# Designing a minibinder against a cyclic nucleotide-binding domain

A binder at this site must cover a largely nonpolar surface of strands and helices while accommodating the charged side chains and exposed backbone groups scattered across it. Burying carbon is generally favorable, but stripping water from a polar group costs energy unless a partner replaces it. The target is a cyclic nucleotide-binding domain-containing protein from Thermodesulfobacteriota, and the binder is a 69-residue miniprotein built around two helices. All structures and effects on binding here are computational predictions, not measurements.

Target sequence: MPKNAKFITQDYKEGETLFVQGDTGDYIYIVINGSVEVRKECKGKSECIAKVSSGDILGEMAVLTDEPRCASCVAVEPTRVIMVRDRTLRLALLNNDLPILKPLTSQLIMRFKEAQQQADFYRVKCKKLEQELARLKENLLQFEIQEDN

Starting binder: SDFRRLERRIDRMTDILLEALESIEEDDNDDDNDAVIFIIILMFLAAKFLRYMLRLRQDAQERARERRR

A model of the two together, with the target as the first chain:
């Protein structure tokens, strides 16, 4: 019905899914209020990689890169969003022919993808180090108990 | 702290962007609005990047303080 509408306001209840990893993405979401968890499944494990709220944009990469959704997004409280159709963005590029917008958009997307990949690498590395530190602390605690006996 | 002040500035910017986006009429007949919409979307993307970079720097500084204790 709102095929000519540039924006759609949508409400989500706690626990409802905005989109699923692997799906085709036709919308970008902007959070008006509420909270959304970004969850990524790798090798059968689902992990919360971000939590976003008012003023955040979601799902932009699938629309801007024409790739499947890289993560799932789930509302974790009552959430209201603005949905922007990919057609609206494509028409903006065609109708206004601003030559700086395409290279600027491509550059921003590439930089953000690189930052995400680097952060994922360091997040895994930090988690491993935290596990090793917890093991060392446990061993030191065991040694102290034996010394008191 | 400096990180909280920068976060509030980004939040204020995105609040202004939300108001601007919501004030745009929904009709497809206004082509001048298409470029404005696209620029607003790019600014949301930039805000997302800045928030992400701030969180990374804040986490790194907190870990450095913990190591010094």

Each trial makes one or more swaps in the binder and is compared with the baseline, the best design up to that point.

## 1. Asp28Glu and Lys48Met

Together, Asp28Glu and Lys48Met rank far lower than the starting design, and the variant cannot be placed reliably on the target. Asp28, in the binder's loop, only grazes target Lys6. Lys48, in the second helix, lies against target Ile57 and Phe112, hydrogen-bonds to the Ile57 backbone and forms a salt bridge with Glu60. Methionine can supply neither polar interaction, making it the likelier cause.

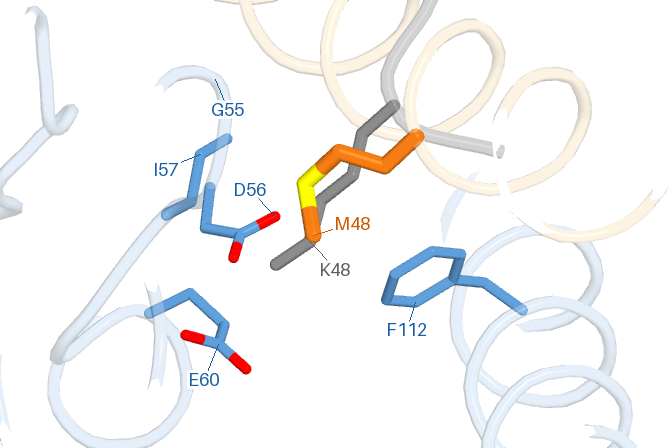
Lys48Met near target Ile57, Glu60 and Phe112, with the old side chain gray, the new one orange and target residues blue. In every panel, a dashed line is a polar contact in that particular model; some don't hold up in repeat predictions, and the text doesn't count them.

## 2. Ile37Thr

Ile37Thr is predicted to be harmful. In the baseline, this second-helix isoleucine rests against target Lys6, Phe7 and Thr88. The variant's binding position is uncertain, but a smaller, more polar threonine probably covers this patch less well.

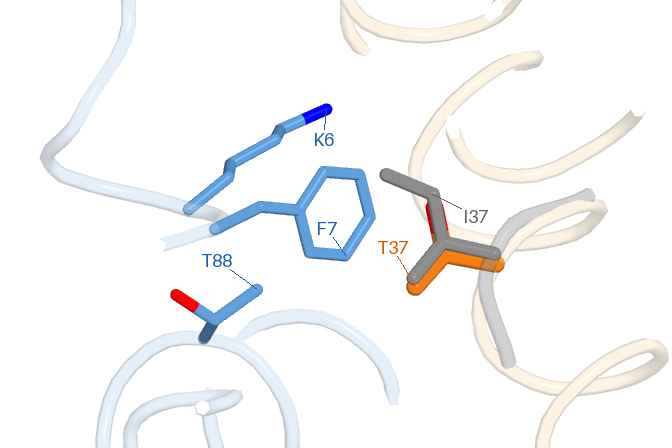
Ile37Thr beside target Lys6, Phe7 and Thr88.

## 3. Glu26Asp

Glu26Asp leaves the ranking essentially unchanged. The loop glutamate only brushes target Asn4, Ala5 and Lys6, so little seems lost when the shorter aspartate makes no lasting contact.

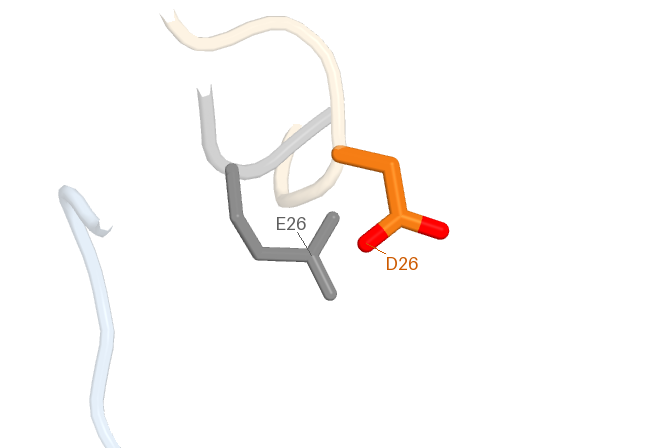
Glu26Asp, with no target residue close enough to draw.

## 4. Leu45Asp and Tyr52Phe

Leu45Asp with Tyr52Phe underperforms badly in silico and yields no dependable complex. Both sit in the second helix, Leu45 against target Glu60 and Leu108, and Tyr52 against target Ala119. Phenylalanine merely removes a hydroxyl, whereas aspartate would put negative charge beside Glu60, a more plausible source of trouble.

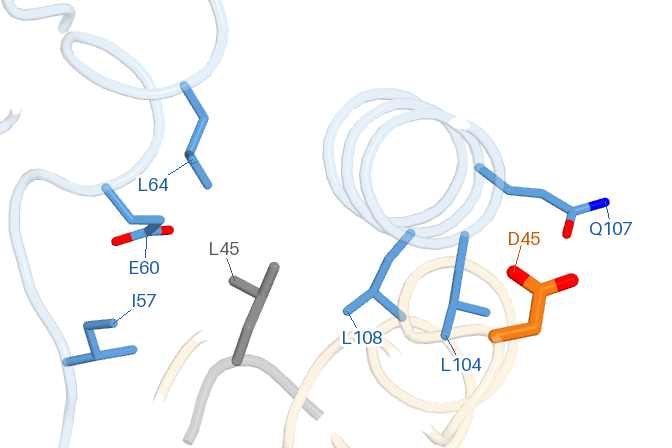
Leu45Asp, laid onto the earlier design's pose, near target Ile57, Glu60 and Leu108.

## 5. Glu26Gln

Glu26Gln is predicted to be harmless but brings no gain. Glutamine does not keep the glutamate's faint contacts, and binder Phe38 loses touch with target Leu89. Charge at position 26 appears dispensable in this baseline.

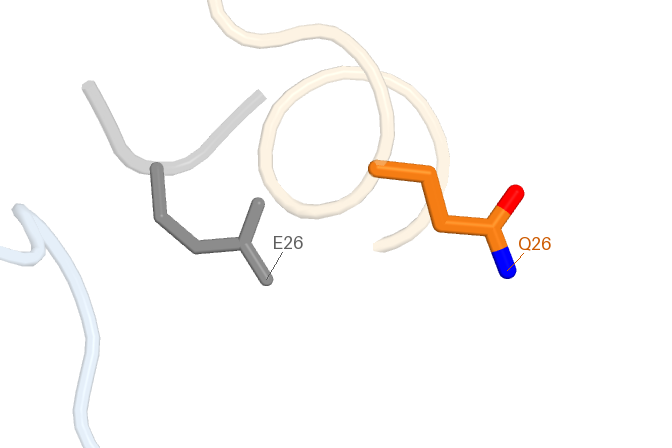
Glu26Gln, with the old binder laid onto the new pose and no target residue near enough to draw.

## 6. Asn33Leu and Lys48Glu

Asn33Leu and Lys48Glu are jointly expected to reduce affinity sharply, and no trustworthy pose emerges. Asn33, early in the second helix, hardly reaches target Lys6. Reversing the charge at 48 would turn the salt bridge with target Glu60 into repulsion and remove the donor to the Ile57 backbone. Together with trial 1, this implicates the lysine, although neither trial changes it alone.

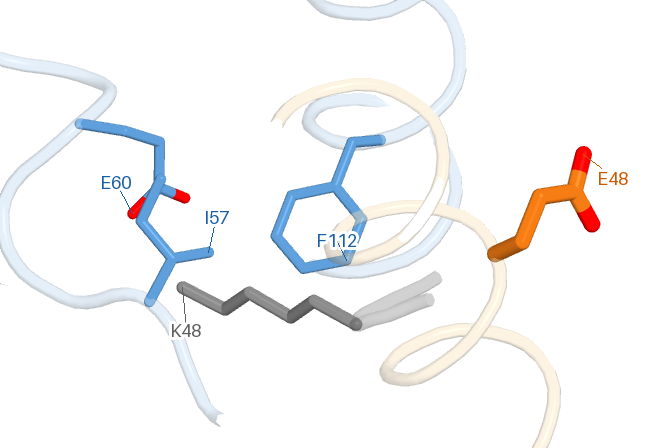
Lys48Glu, laid onto the earlier design's pose, facing target Ile57, Glu60 and Phe112.

## 7. Phe49His and Tyr52Asn

The variant with Phe49His and Tyr52Asn ranks lower, with its placement unresolved. The original second-helix rings cover target Phe112 and Ala119, respectively. Smaller, more polar side chains probably suit that nonpolar helix face poorly, though either swap could be responsible.

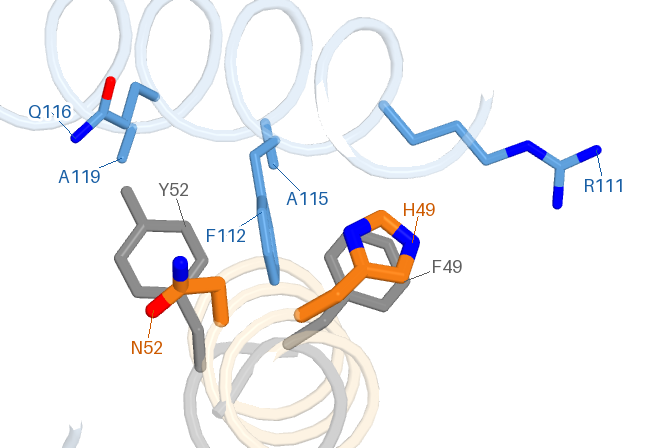
Phe49His and Tyr52Asn opposite target Arg111, Phe112, Ala115, Gln116 and Ala119.

## 8. Asp31Gly and Arg63Val

Asp31Gly plus Arg63Val ranks about level with the baseline. Neither residue at 31 holds on to the target. At the far end of the second helix, Arg63 contacts target Cys126 and pairs with Glu130, while valine only skims Tyr122, Cys126 and Leu129. Binder Phe49 picks up target Arg111, and Phe38 loses Thr105. The outlying salt bridge seems expendable.

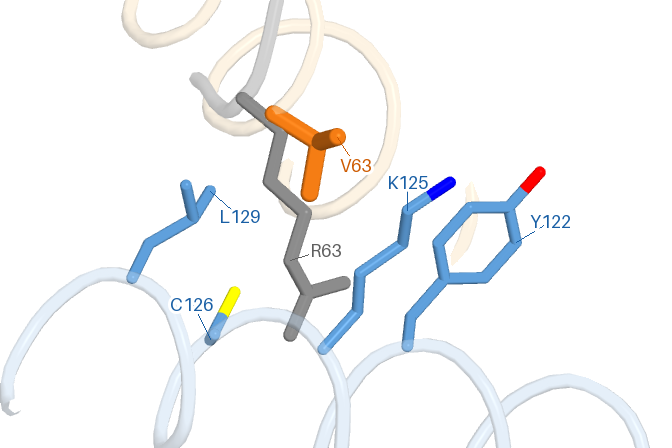
Arg63Val near target Tyr122, Cys126 and Leu129, with the old binder laid onto the new pose.

## 9. Glu22Leu

Glu22Leu is expected to enhance affinity. The first-helix glutamate makes only glancing contact with Ile32 and Ile82 on the target's strands, whereas leucine settles against both. Replacing a carboxylate with hydrocarbon likely lets this patch shed water more cheaply. Leu22 enters the baseline.

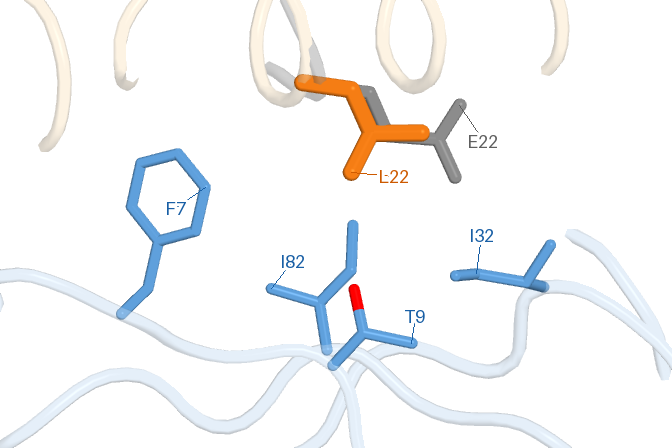
Glu22Leu beside target Phe7, Thr9, Ile32 and Ile82.

## 10. Ala35Leu and Phe38Gly

Ala35Leu with Phe38Gly outperforms the baseline in silico. In the second helix, Ala35 scarcely meets target Ala92, while leucine reaches Leu98. Glycine gives up Phe38's packing against target Leu89, Ala92, Leu93, Leu101 and Thr105, keeping just a trace of contact with Ala92 and Leu93.

Binder Ile41, Leu42 and Phe49 gain target Ile28, Leu104 and Leu108, respectively, while the binder–target pairs Ile37–Thr88, Leu45–Leu108 and Arg63–Glu130 separate. Removing the ring may let the helix reseat, but neither swap can be credited alone. Both are carried forward.

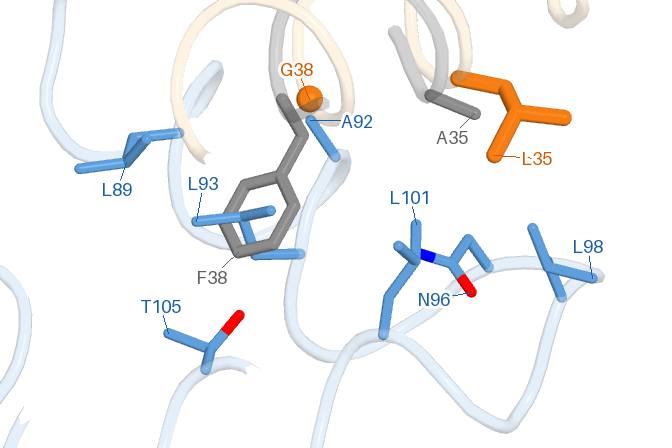
Ala35Leu and Phe38Gly near target Leu89, Ala92, Leu93, Leu98, Leu101 and Thr105.

## 11. Leu21Met and Asp34Tyr

Leu21Met and Asp34Tyr together are predicted to be helpful. Methionine keeps the first-helix leucine's contacts with target Phe7 and Ile82. In the second helix, tyrosine trades the aspartate's salt bridge to target Lys6 for packing across Lys6, Thr88, Leu91 and Ala92. That broader coverage may explain the gain, though the swaps are not separated. Both join the baseline.

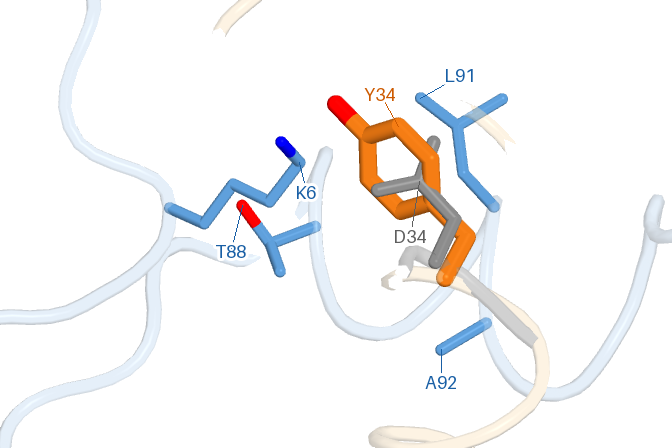
Asp34Tyr against target Lys6, Thr88, Leu91 and Ala92.

## 12. Asp27Ala and Asp59Arg

Asp27Ala with Asp59Arg makes no appreciable difference to the ranking. Position 59 stays clear of the target. In the loop, residue 27 loses its backbone hydrogen bond to target Lys6, and Glu26 loses its bonds to the target backbone. Binder Asn29 now bonds to Lys6 and Glu25 meets Phe7, so rearrangement may compensate. The baseline stands.

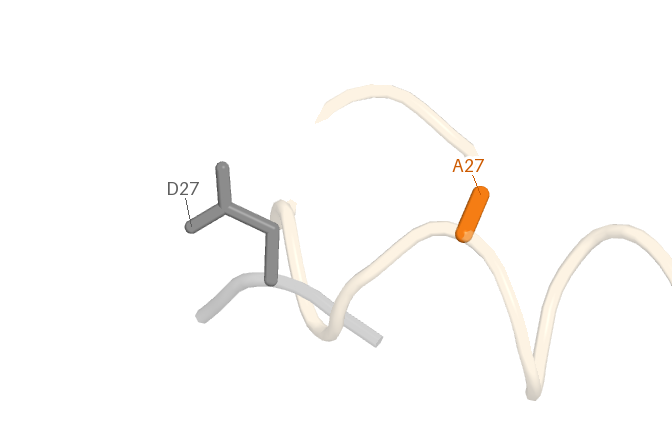
Asp27Ala, with the old binder laid onto the new pose and no target residue within drawing range.

## 13. Glu26Asp and Tyr52Phe

Combining Glu26Asp and Tyr52Phe is expected neither to help nor to hurt. In this baseline, Glu26 rests on target Ala5 and hydrogen-bonds to the backbone of Lys6 and Phe7. Aspartate loses the Phe7 bond but adds a salt bridge to Lys6, perhaps an even trade. Phenylalanine retains tyrosine's packing on target Phe112, Ala115 and Gln116. Neither swap is kept.

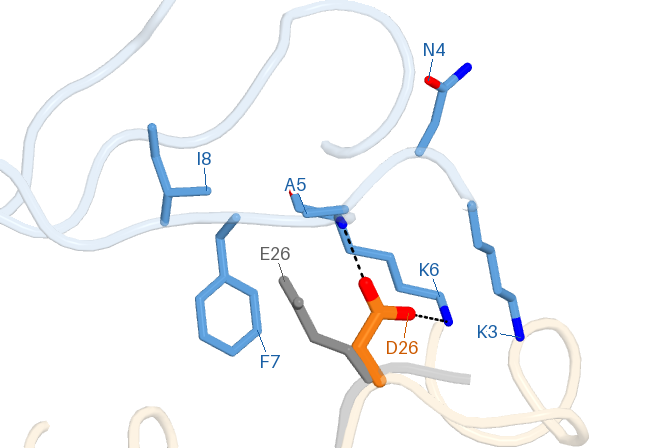
Glu26Asp alongside target Ala5, Lys6 and Phe7.

## 14. Leu18Phe and Tyr34Arg

Leu18Phe with Tyr34Arg ranks much lower. In the first helix, Leu18 touches target Ile32, while phenylalanine also spreads over Ile30, Val31, Gly55 and Ile82. Binder Leu22 loses Ile32 and Ile82, suggesting crowding. Arginine at 34 keeps target Leu91 and Ala92 but lets go of Lys6 and Thr88, possibly repelled by the lysine. Binder Asp30 gains a salt bridge to Lys6, which does not rescue the design. Either swap could account for the drop.

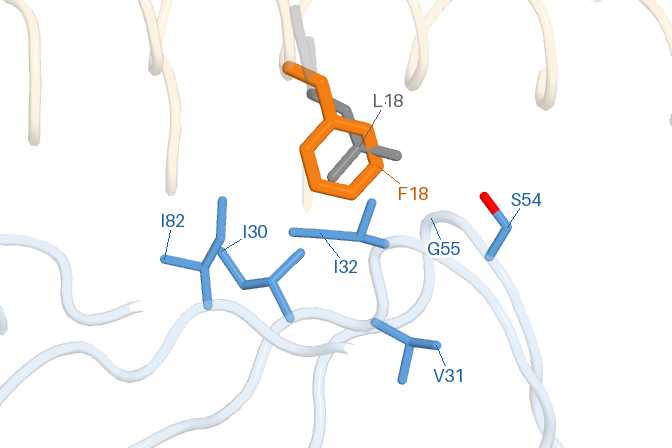
Leu18Phe among target Ile30, Val31, Ile32, Gly55 and Ile82.

## 15. Leu18Ile and Ile37Thr

Leu18Ile and Ile37Thr are together expected to hurt. Isoleucine at 18 preserves contact with target Ile32. Threonine at 37 keeps target Phe7 and Ala92 but loses Lys6, and binder Glu26 loses its hydrogen bonds to the target backbone. Since Ile37Thr alone ranks lower in trial 2, it is the stronger suspect.

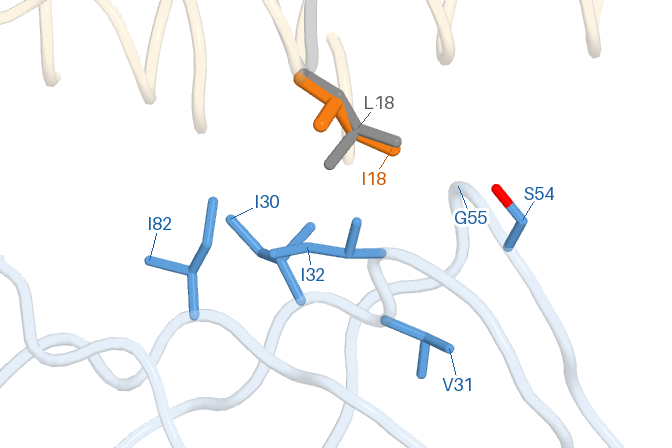
Leu18Ile near target Ile30, Ile32 and Ile82.

## 16. Tyr34Trp and Leu42Pro

Tyr34Trp with Leu42Pro is predicted to be very harmful, leaving no credible bound arrangement. The baseline has Tyr34 across target Lys6, Thr88, Leu91 and Ala92, and Leu42 against target Leu104. Proline lacks a backbone hydrogen-bond donor and probably disrupts the middle of the second helix. Whether tryptophan would fit remains open.

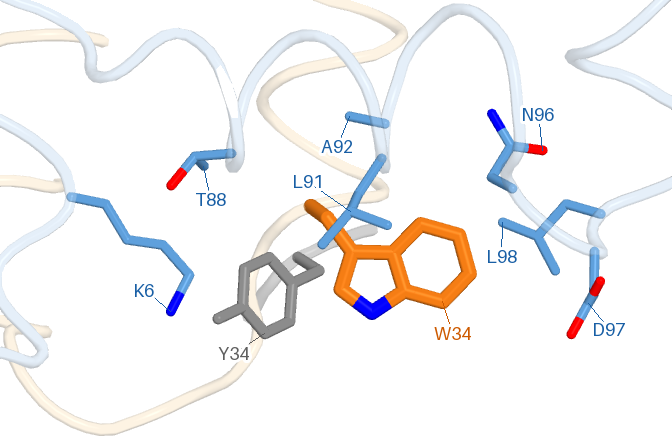
Tyr34Trp near target Lys6, Thr88, Leu91 and Ala92.

## 17. Tyr52Phe

Tyr52Phe alone ranks about the same as the baseline and is not retained. Both rings cover target Phe112, Ala115 and Gln116, although the binder–target contacts Glu26–Lys6 and Phe49–Arg111 weaken. The hydroxyl appears unnecessary, which points further toward Leu45Asp as the problem in trial 4, albeit on a different baseline.

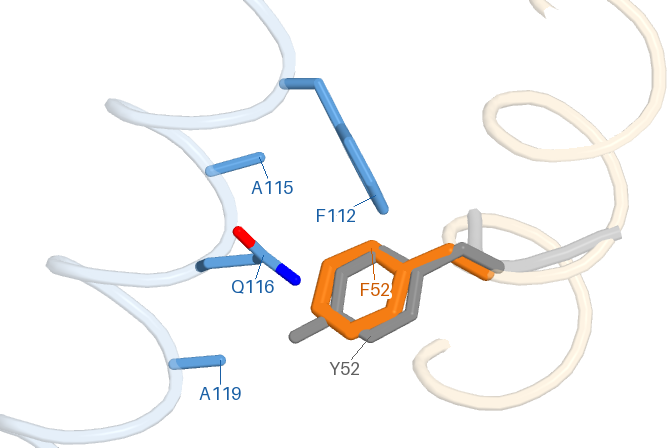
Tyr52Phe against target Phe112, Ala115, Gln116 and Ala119.

## What this target wants from a binder

The best design comes from trial 11 and carries Leu21Met, Glu22Leu, Asp34Tyr, Ala35Leu and Phe38Gly. It ranks far higher than the start, with a confidently predicted interface.

Final binder: SDFRRLERRIDRMTDILLEAMLSIEEDDNDDDNYLVIGIIILMFLAAKFLRYMLRLRQDAQERARERRR

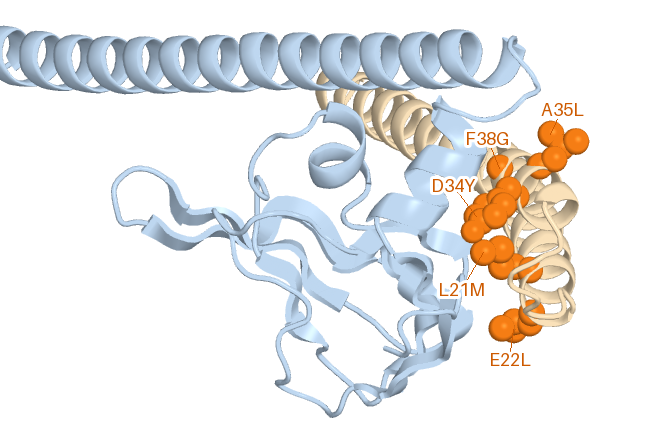
The final complex, with the target pale blue, the binder pale orange and side chains that differ from the start as orange spheres.

The predictions favor aliphatic side chains at binder positions 18, 21 and 22, over target Phe7, Ile32 and Ile82. In the second helix, they favor Tyr34, Leu35 paired with Gly38, and isoleucine at 37. Binder Ile41, Leu42, Phe44 and Leu45 continue the nonpolar face, and aromatic rings at 49 and 52 cover the target helix around Phe112.

Within that face, the favored design keeps Lys48 paired with target Glu60 and the Ile57 backbone, and Arg51 paired with target Asp56 and the Gly55 backbone, though Arg51 is never varied. Binder positions 26, 27, 31, 59 and 63 tolerate the swaps tried.

The predictions argue against threonine at 37. On the evidence of paired swaps, they also disfavor losing the lysine at 48, an acid at 45, proline at 42, small polar residues at 49 and 52, and Phe18 combined with Arg34.